# Fitting a helical minibinder to a BRCT domain

A surface that mixes acidic and oily side chains poses a chemical problem. Its carboxylates need water or polar partners, while the aromatic and aliphatic groups beside them are best covered by a close nonpolar fit. The target here, a BRCT domain-containing protein from Malus, presents such a surface to a 73-residue minibinder.

Target sequence: MTEGSSPAKTFVGVRFLLLGFDPFDKHQVRSKLVDCGGEDVAHYSPNCTHVIVDKIVYDDPVCVAARNDAKTLVTALWVHHSFDVELPIDPTWKMGPRSSHVSI

Starting binder sequence: SRFSPAERRRRYRRLEREALYHIEQTRQQLAELRAAPAGGGEAERRRQEEEILEEYLAFFQRVLRLARRLLAQ

Predicted structure:
Amino acid sequence: MTEGSSPAKTFVGVRFLLLGFDPFDKHQVRSKLVDCGGEDVAHYSPNCTHVIVDKIVYDDPVCVAARNDAKTLVTALWVHHSFDVELPIDPTWKMGPRSSHVSI
Amino acid sequence: SRFSPAERRRRYRRLEREALYHIEQTRQQLAELRAAPAGGGEAERRRQEEEILEEYLAFFQRVLRLARRLLAQ
Repeated sequence: MTEGSSPAKTFVGVRFLLLGFDPFDKHQVRSKLVDCGGEDVAHYSPNCTHVIVDKIVYDDPVCVAARNDAKTLVTALWVHHSFDVELPIDPTWKMGPRSSHVSI
Repeated sequence: SRFSPAERRRRYRRLEREALYHIEQTRQQLAELRAAPAGGGEAERRRQEEEILEEYLAFFQRVLRLARRLLAQ
């Protein structure tokens, strides 16, 4: 009765970059993503689809870059909650049609 | 699914409780932010923070609705 059960494909197609986490939180979040089909891309690039931060700070350079490049910008709660329901929940930054994310 | 039906329902109930908690906390933070005095020079910072808190609120409301839909199955 462990996380070792056959995991769903919750994060298939998610190519993620984790920024601003301490090592313990980073490991926990990364494990959930990778176990469910996510790919750790290690650096910000056109191949990166999701930027996952410890806290969204409006004018932080990485948060600005993610918005300008239309990448999905989320926190660890998105990962933990999506993992628990076994499907990717609509991300934090989607507030109707005003969002700059592609998924609008 | 990686979890048994009973485990899934326990997770969905926990998610419901956590979403309700975060909705309440976010509403309190918004109320405090809106009640605090702000000079004209801080209006943009307040608006930016309100936008982030509103987006968190919307996210947790989506989690709550999803958890309840899953529990109703």

All structures and binding effects described here are computed, and only experiments could confirm them.

The binder consists of an opening loop and two helices. In the starting model, the loop meets target Phe83 and Glu86, helix 1 faces target Asp84 and Val85, and helix 2 crosses a surface that includes target Tyr58, Trp78 and Trp93. Each trial applies its edits to the best design so far, and edits always refer to binder positions.

## Helix 1 and the opening loop

Trial 1 combines R11Y, Y12V and I52T, and ranks far worse than the starting design. Before the edits, binder Arg11 forms a salt bridge with target Asp84, binder Tyr12 rests on target Val85, and binder Ile52 lies against target Tyr58 and Trp93. The variant cannot be placed reliably on the target. Either the lost charge or the reduced nonpolar surface could be responsible.

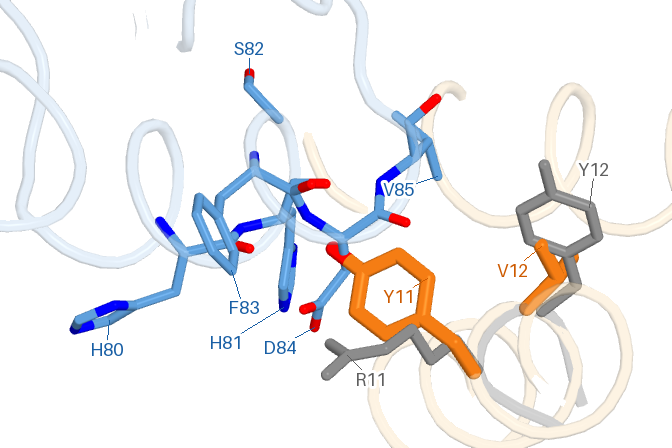
R11Y and Y12V are overlaid on the earlier pose near target Asp84 and Val85, with old side chains gray, new ones orange and target residues blue. Dashes in these pictures mark polar contacts in a single prediction; the description keeps to bonds found in a majority of the models.

Trial 2, with R14H, L15F and E18D, is strongly disfavored by the calculation. Binder Arg14 originally pairs with target Asp84, binder Leu15 sits against the same aspartate, and binder Glu18 grazes target His81. No dependable binding geometry remains. Histidine, shorter than arginine and mostly neutral, probably cannot sustain the ion pair, and phenylalanine may crowd its neighbors.

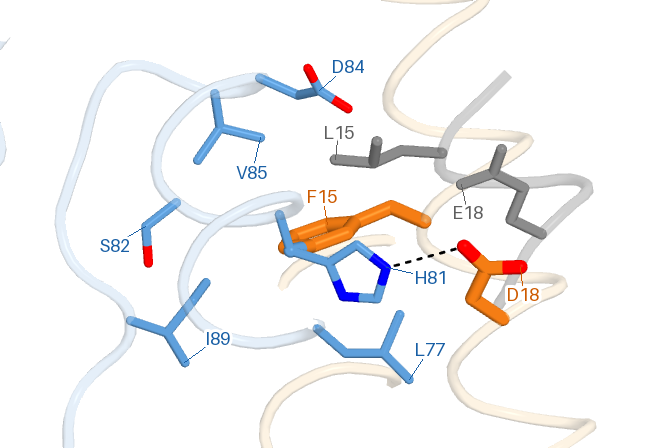
L15F and E18D are shown beside target His81, Asp84 and Val85.

In trial 3, R2K and I52T are predicted to be very harmful. Binder Arg2 lies against target Phe83 and makes a backbone hydrogen bond to target Glu86, but the variant's position is uncertain. Lysine preserves the charge, so suspicion falls partly on threonine, which would bring a hydroxyl to the aromatic surface that binder Ile52 covers.

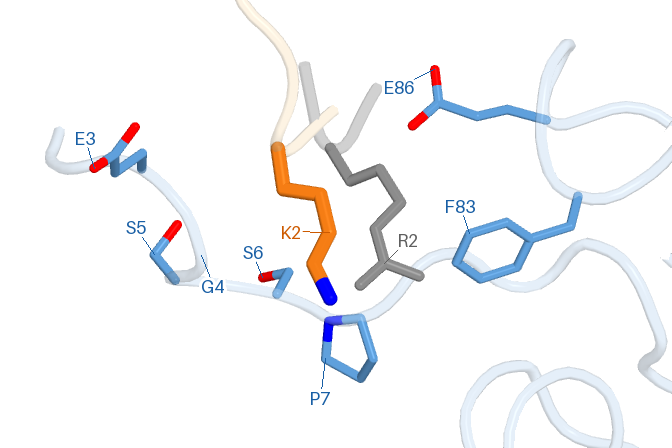
R2K is shown with target Phe83 and Glu86.

Trial 4 pairs F3Y with R62V and ranks worse. Binder Phe3 contacts target Phe83 and Glu86, whereas tyrosine keeps only the glutamate. On helix 2, binder Arg62 hydrogen-bonds to the backbone of target Asp90 and Pro91. Valine has no side-chain donor and instead meets target Trp93 and Lys94. Binder Glu55 and Phe59 also lose their packing against target Trp93 and Ile89, respectively, so the cost may extend beyond the edited positions.

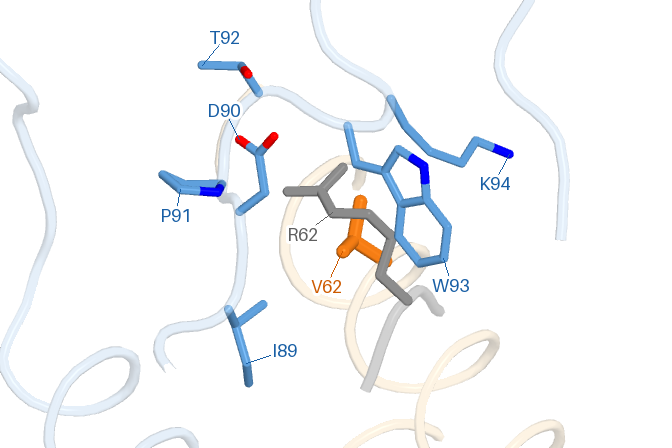
R62V is shown along the target loop from Ile89 to Lys94.

## Helix 2 and its flanking contacts

Trial 5 introduces R14T, Q48R and L70V, which the calculation heavily disfavors. The original binder residues supply a salt bridge to target Asp84, a contact with target Tyr58 and a contact with target Val85, in that order. The variant has no well-defined placement. The new arginine preserves the net charge, but it presumably sits too far away to replace binder Arg14.

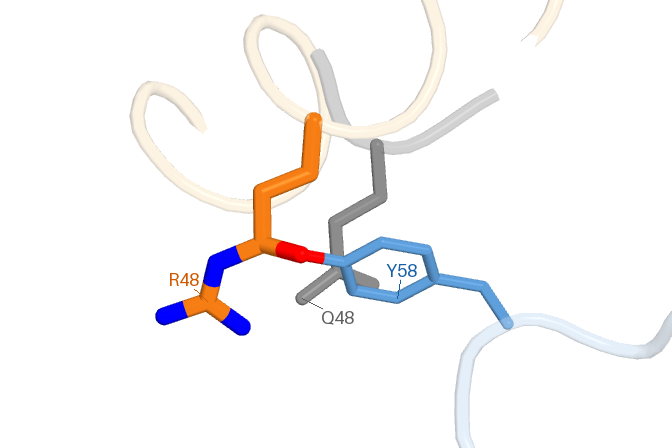
Q48R is shown next to target Tyr58.

With R11K and L70I, trial 6 ranks far worse. Neither the salt bridge to target Asp84 nor the packing against target Val85 can be traced in the uncertain model. Both edits preserve chemical class, which suggests that shape matters: lysine lacks arginine's flat array of hydrogen-bond donors, and isoleucine branches closer to the backbone than leucine.

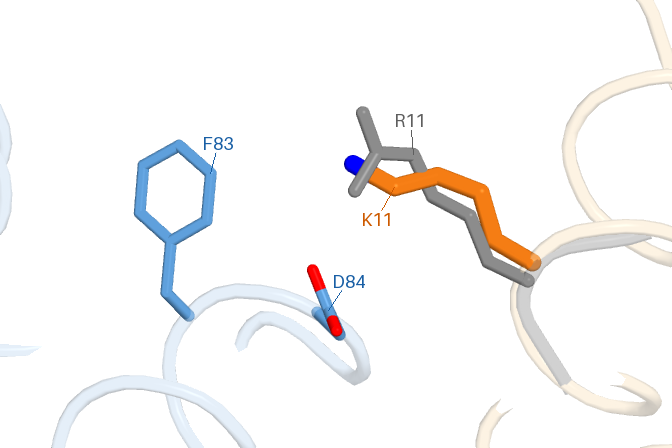
R11K is overlaid on the earlier pose beside target Phe83 and Asp84.

The edits of trial 7, E51K, F59S and L66Y, are predicted to do substantial harm. Binder Glu51 only skims target Tyr58 and Met95, but binder Phe59 nestles among target Trp78, Ile89 and Thr92, and binder Leu66 covers target Val85 and Ile89. No convincing complex emerges afterward. Serine would probably leave a hollow where the ring sits, while tyrosine may be too bulky for the leucine site.

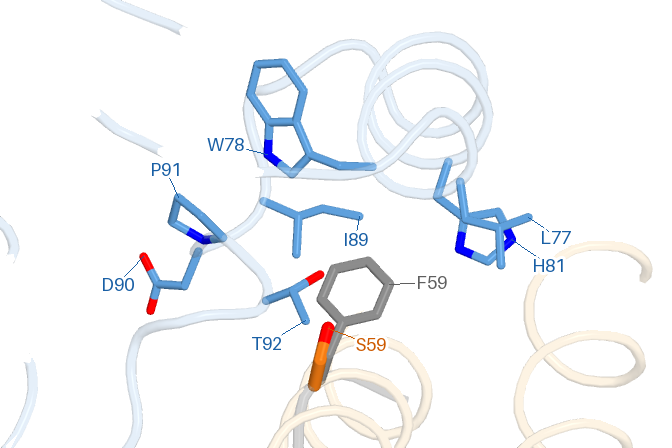
F59S is overlaid on the earlier pose among target Trp78, Ile89 and Thr92.

Trial 8 makes the single edit E55G and ranks better. Binder Glu55 lies against target Trp93 and Met95, while glycine only brushes target Trp93 and Ile104, and binder Ala58 now settles against that tryptophan. Glycine usually costs helix stability, but removing a charged side chain from this nonpolar surface may allow a closer fit that outweighs the cost. E55G is carried forward.

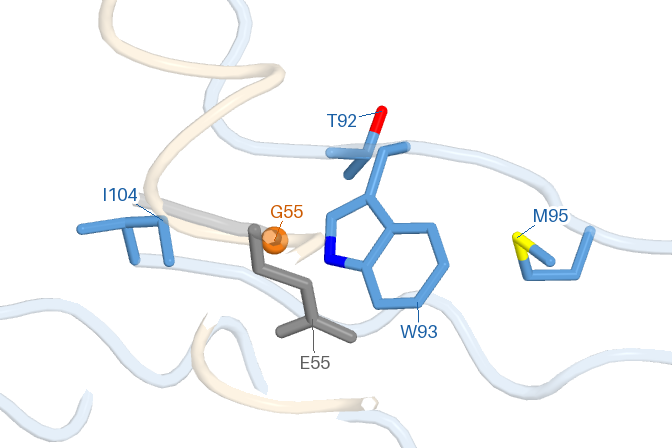
E55G is shown with target Trp93, Met95 and Ile104.

## The acidic edge and neighboring packing

Trial 9 tests R11K, L15I and L70Q, and is strongly disfavored relative to the E55G design. In that design, binder Arg11 pairs with target Asp84, binder Leu15 contacts target His81, and binder Leu70 covers target Val85. The variant finds no reliable orientation, perhaps because it alters the ion pair and nearby packing while also offering a polar amide to a valine.

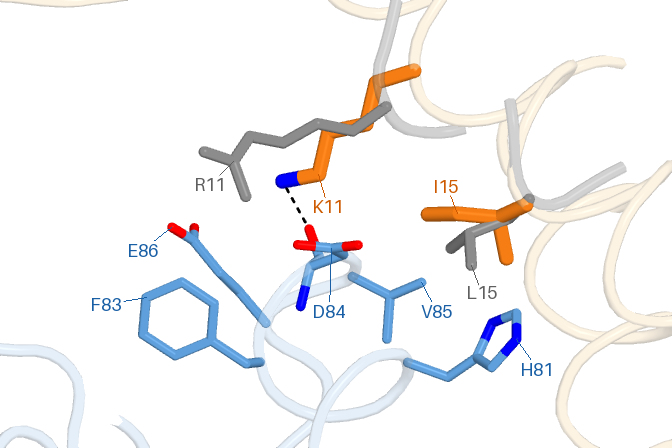
L15I and R11K are shown near target His81 and Asp84.

In trial 10, R2N, F3M and R11H rank far worse. The binder adopts a different pose, in which its positions 2 and 3 make no lasting contact, so the packing of binder Phe3 against target Phe83 and Glu86 is gone. Binder His11 hydrogen-bonds to target Asp60 in place of the salt bridge to target Asp84. That new bond apparently does not compensate for the losses.

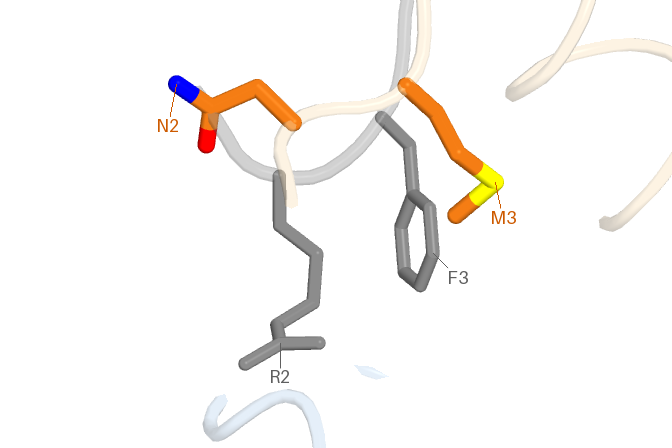
R2N and F3M are shown with the old binder overlaid on the new pose, where no target residue is near enough to draw.

The calculation sharply disfavors trial 11, which combines R2D, R11Y and R62H. Binder Arg2 has only glancing contacts, including target Asp35 and Glu86, but binder Arg11 pairs with target Asp84 and binder Arg62 hydrogen-bonds to the backbone of target Asp90 and Thr92. The variant's placement is unresolved. Removing three arginines and adding a carboxylate plausibly makes a poor match for these acidic surroundings.

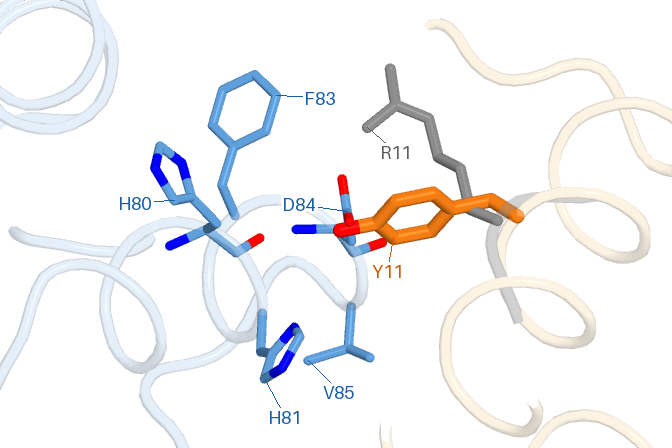
R11Y is overlaid on the earlier pose near target Phe83 and Asp84.

Trial 12, with L15H and G55M, is predicted to be very harmful. Histidine replaces the binder leucine that rests on target His81, and methionine restores bulk near target Trp93 and Ile104. The resulting complex is too uncertain to interpret. Crowding at binder position 55 would agree with trial 8, although the more polar residue at position 15 could matter as much.

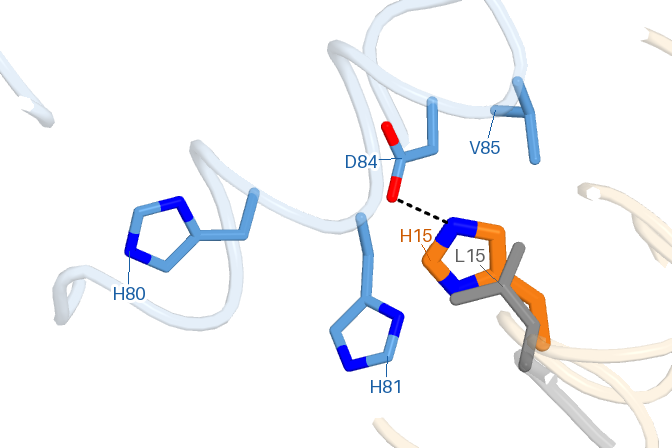
L15H is shown beside target His81 and Asp84.

Trial 13 brings together F3Y, Y56F and L70I, and ranks far worse. It adds a hydroxyl to the ring facing target Phe83 and Glu86, removes one from the ring facing target Thr75 and Ile104, and reshapes the side chain over target Val85. No trustworthy pose remains, and the old contacts do not reveal which small change is costly.

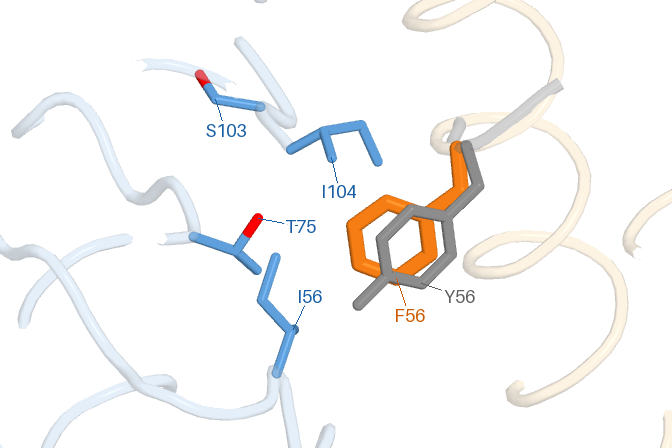
Y56F is overlaid on the earlier pose with target Ile56, Thr75 and Ile104.

R8A and R14K, in trial 14, are strongly disfavored by the calculation. Binder Arg8 lightly touches target Glu86, and binder Arg14 forms a salt bridge with target Asp84. Neither replacement holds a stable contact, although binder Glu54 gains one with target Trp93. Positive charge alone therefore seems insufficient at binder position 14, though R8A may share the blame.

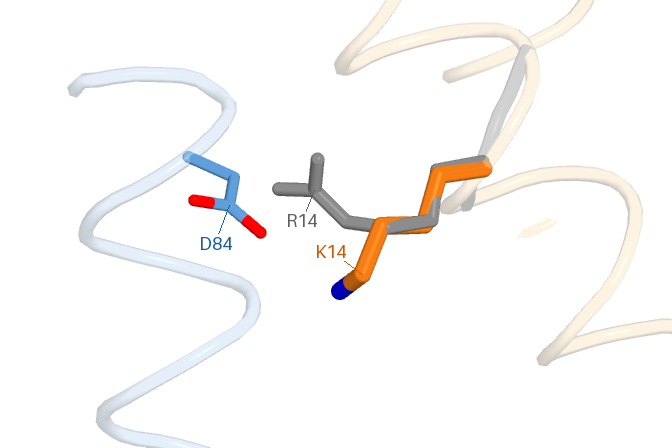
R14K is shown with target Asp84.

## Around target Leu77, His81 and Phe83

Trial 15 pairs E18M with A58S and ranks far worse. Binder Met18 packs against target His81, which the glutamate only grazes, but binder Ser58 loses alanine's contact with target Trp93. The binder shifts, gaining contacts with target Val85 and Val102 while its Gln48, Ile52 and Phe59 release target Tyr58, Ile56 and Trp78, respectively. The local gains appear to come at the expense of the seating of helix 2.

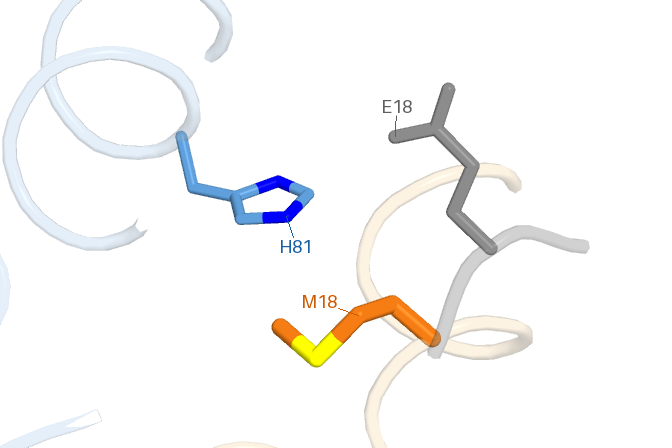
E18M is shown beside target His81.

In trial 16, H22V alone is predicted to be very harmful. Binder His22 just reaches target Leu77, valine makes no persistent contact, and binder Val63 loses its packing against target His81. These modest changes do not fully explain so large an effect. Valine's low helix propensity may contribute.

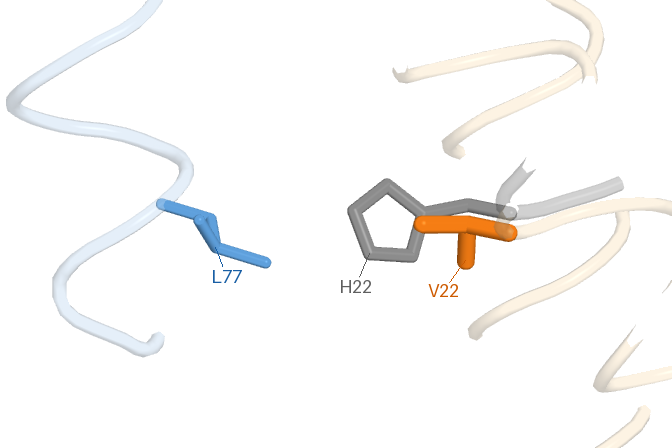
H22V is shown near target Leu77.

Trial 17, with F3Y and R11I, is heavily disfavored. Binder Tyr3 only skims target Phe83, where phenylalanine engages both that ring and target Glu86. Binder Ile11 still touches target Asp84 but cannot form the salt bridge. Covering a carboxylate without supplying a polar partner is probably costly.

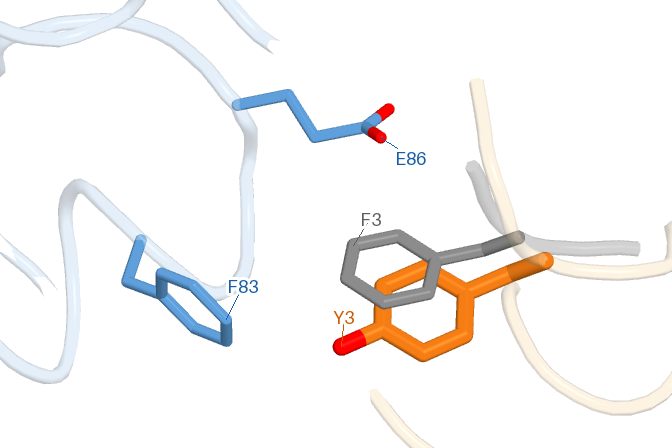
F3Y is shown with target Phe83 and Glu86.

## The rim of the interface

Trial 18 combines R2M, Q48G and I52V, and is favored by the calculation. Like the arginine it replaces, binder Met2 makes only light contacts, including target Ala8 and Glu86. Binder Gly48 largely withdraws from target Tyr58, while binder Val52 keeps isoleucine's packing against target Ile56 and Tyr58. Elsewhere, binder Arg8 gains a salt bridge with target Glu86, and binder Ala58 leaves target Trp93. The new ion pair may explain the improvement, but no single edit can be credited. All three are carried forward.

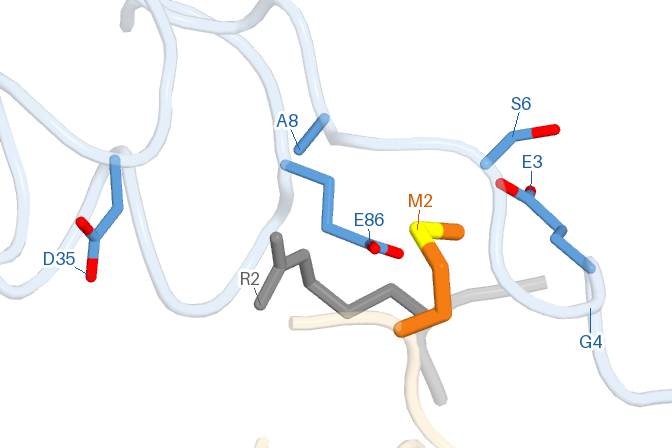
R2M is shown near target Gly4, Ala8 and Glu86.

In trial 19, Y12L and R13Q are predicted to be helpful. Binder Leu12 touches target Val85 more lightly than tyrosine does, and binder position 13 has no lasting target contact before or after. Binder Met2 now packs against target Glu86, while binder Glu51 loses contact with target Trp93. The contacts offer no clear explanation, so the benefit may be indirect. Both edits are kept.

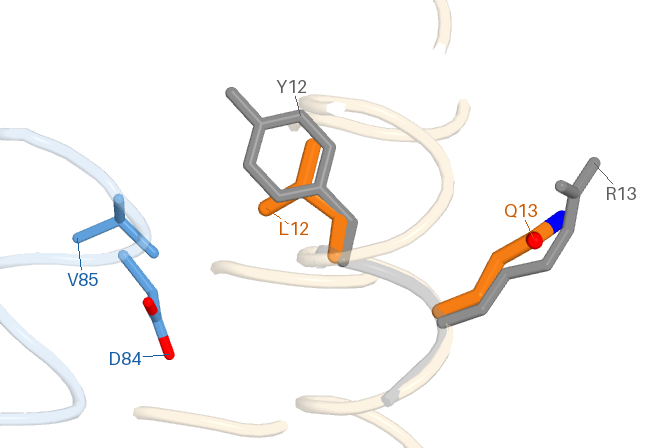
Y12L and R13Q are shown with target Asp84 and Val85.

## The whole interface

The best design overall comes from trial 19 and carries R2M, Y12L, R13Q, Q48G, I52V and E55G. It ranks far better than the starting design, and its interface is predicted with confidence.

Final binder sequence: SMFSPAERRRRLQRLEREALYHIEQTRQQLAELRAAPAGGGEAERRRGEEEVLEGYLAFFQRVLRLARRLLAQ

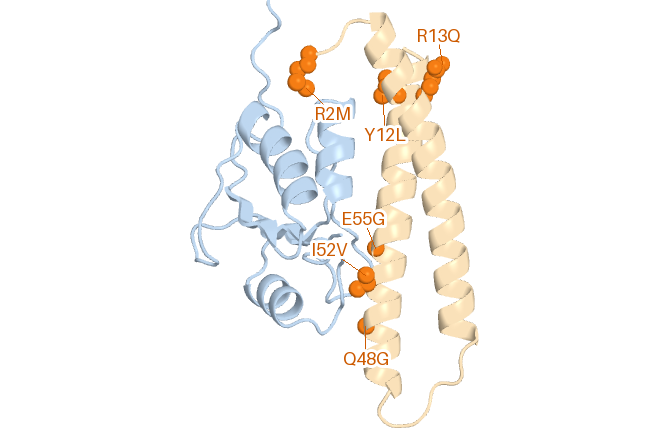
The final complex is shown with the target pale blue, the binder pale orange and the side chains that differ from the start as orange spheres.

At the acidic edge, the predictions favor arginines at binder positions 11 and 14 for target Asp84, with binder Arg8 pairing with target Glu86. Binder Met2 and Phe3 cover target Phe83, and binder Arg62 supplies hydrogen bonds to the backbone of target Asp90 and Thr92.

Across the nonpolar surface, the favored design places the rings of binder Tyr56, Phe59 and Phe60 against target Ile104, Trp78 and Leu77, respectively, with binder His22 also meeting that leucine. Aliphatic side chains complete the fit: binder Val52 at target Ile56 and Tyr58, binder Leu15 and Val63 at target His81, and binder Leu66 and Leu70 at target Val85. Glycine is favored at binder position 55, beside target Trp93.

The predictions argue against replacing binder Arg11 or Arg14, even with lysine, adding hydroxyls at binder positions 3, 52, 58 or 59, reshaping binder Leu15 or Leu70, putting valine at position 22, or restoring bulk at position 55. Only E55G and H22V are tested alone, so the other preferences are inferred from combined edits and modelled contacts. Together, they favor a binder that meets the target's carboxylates with arginine, covers its nonpolar surface closely and leaves room for target Trp93.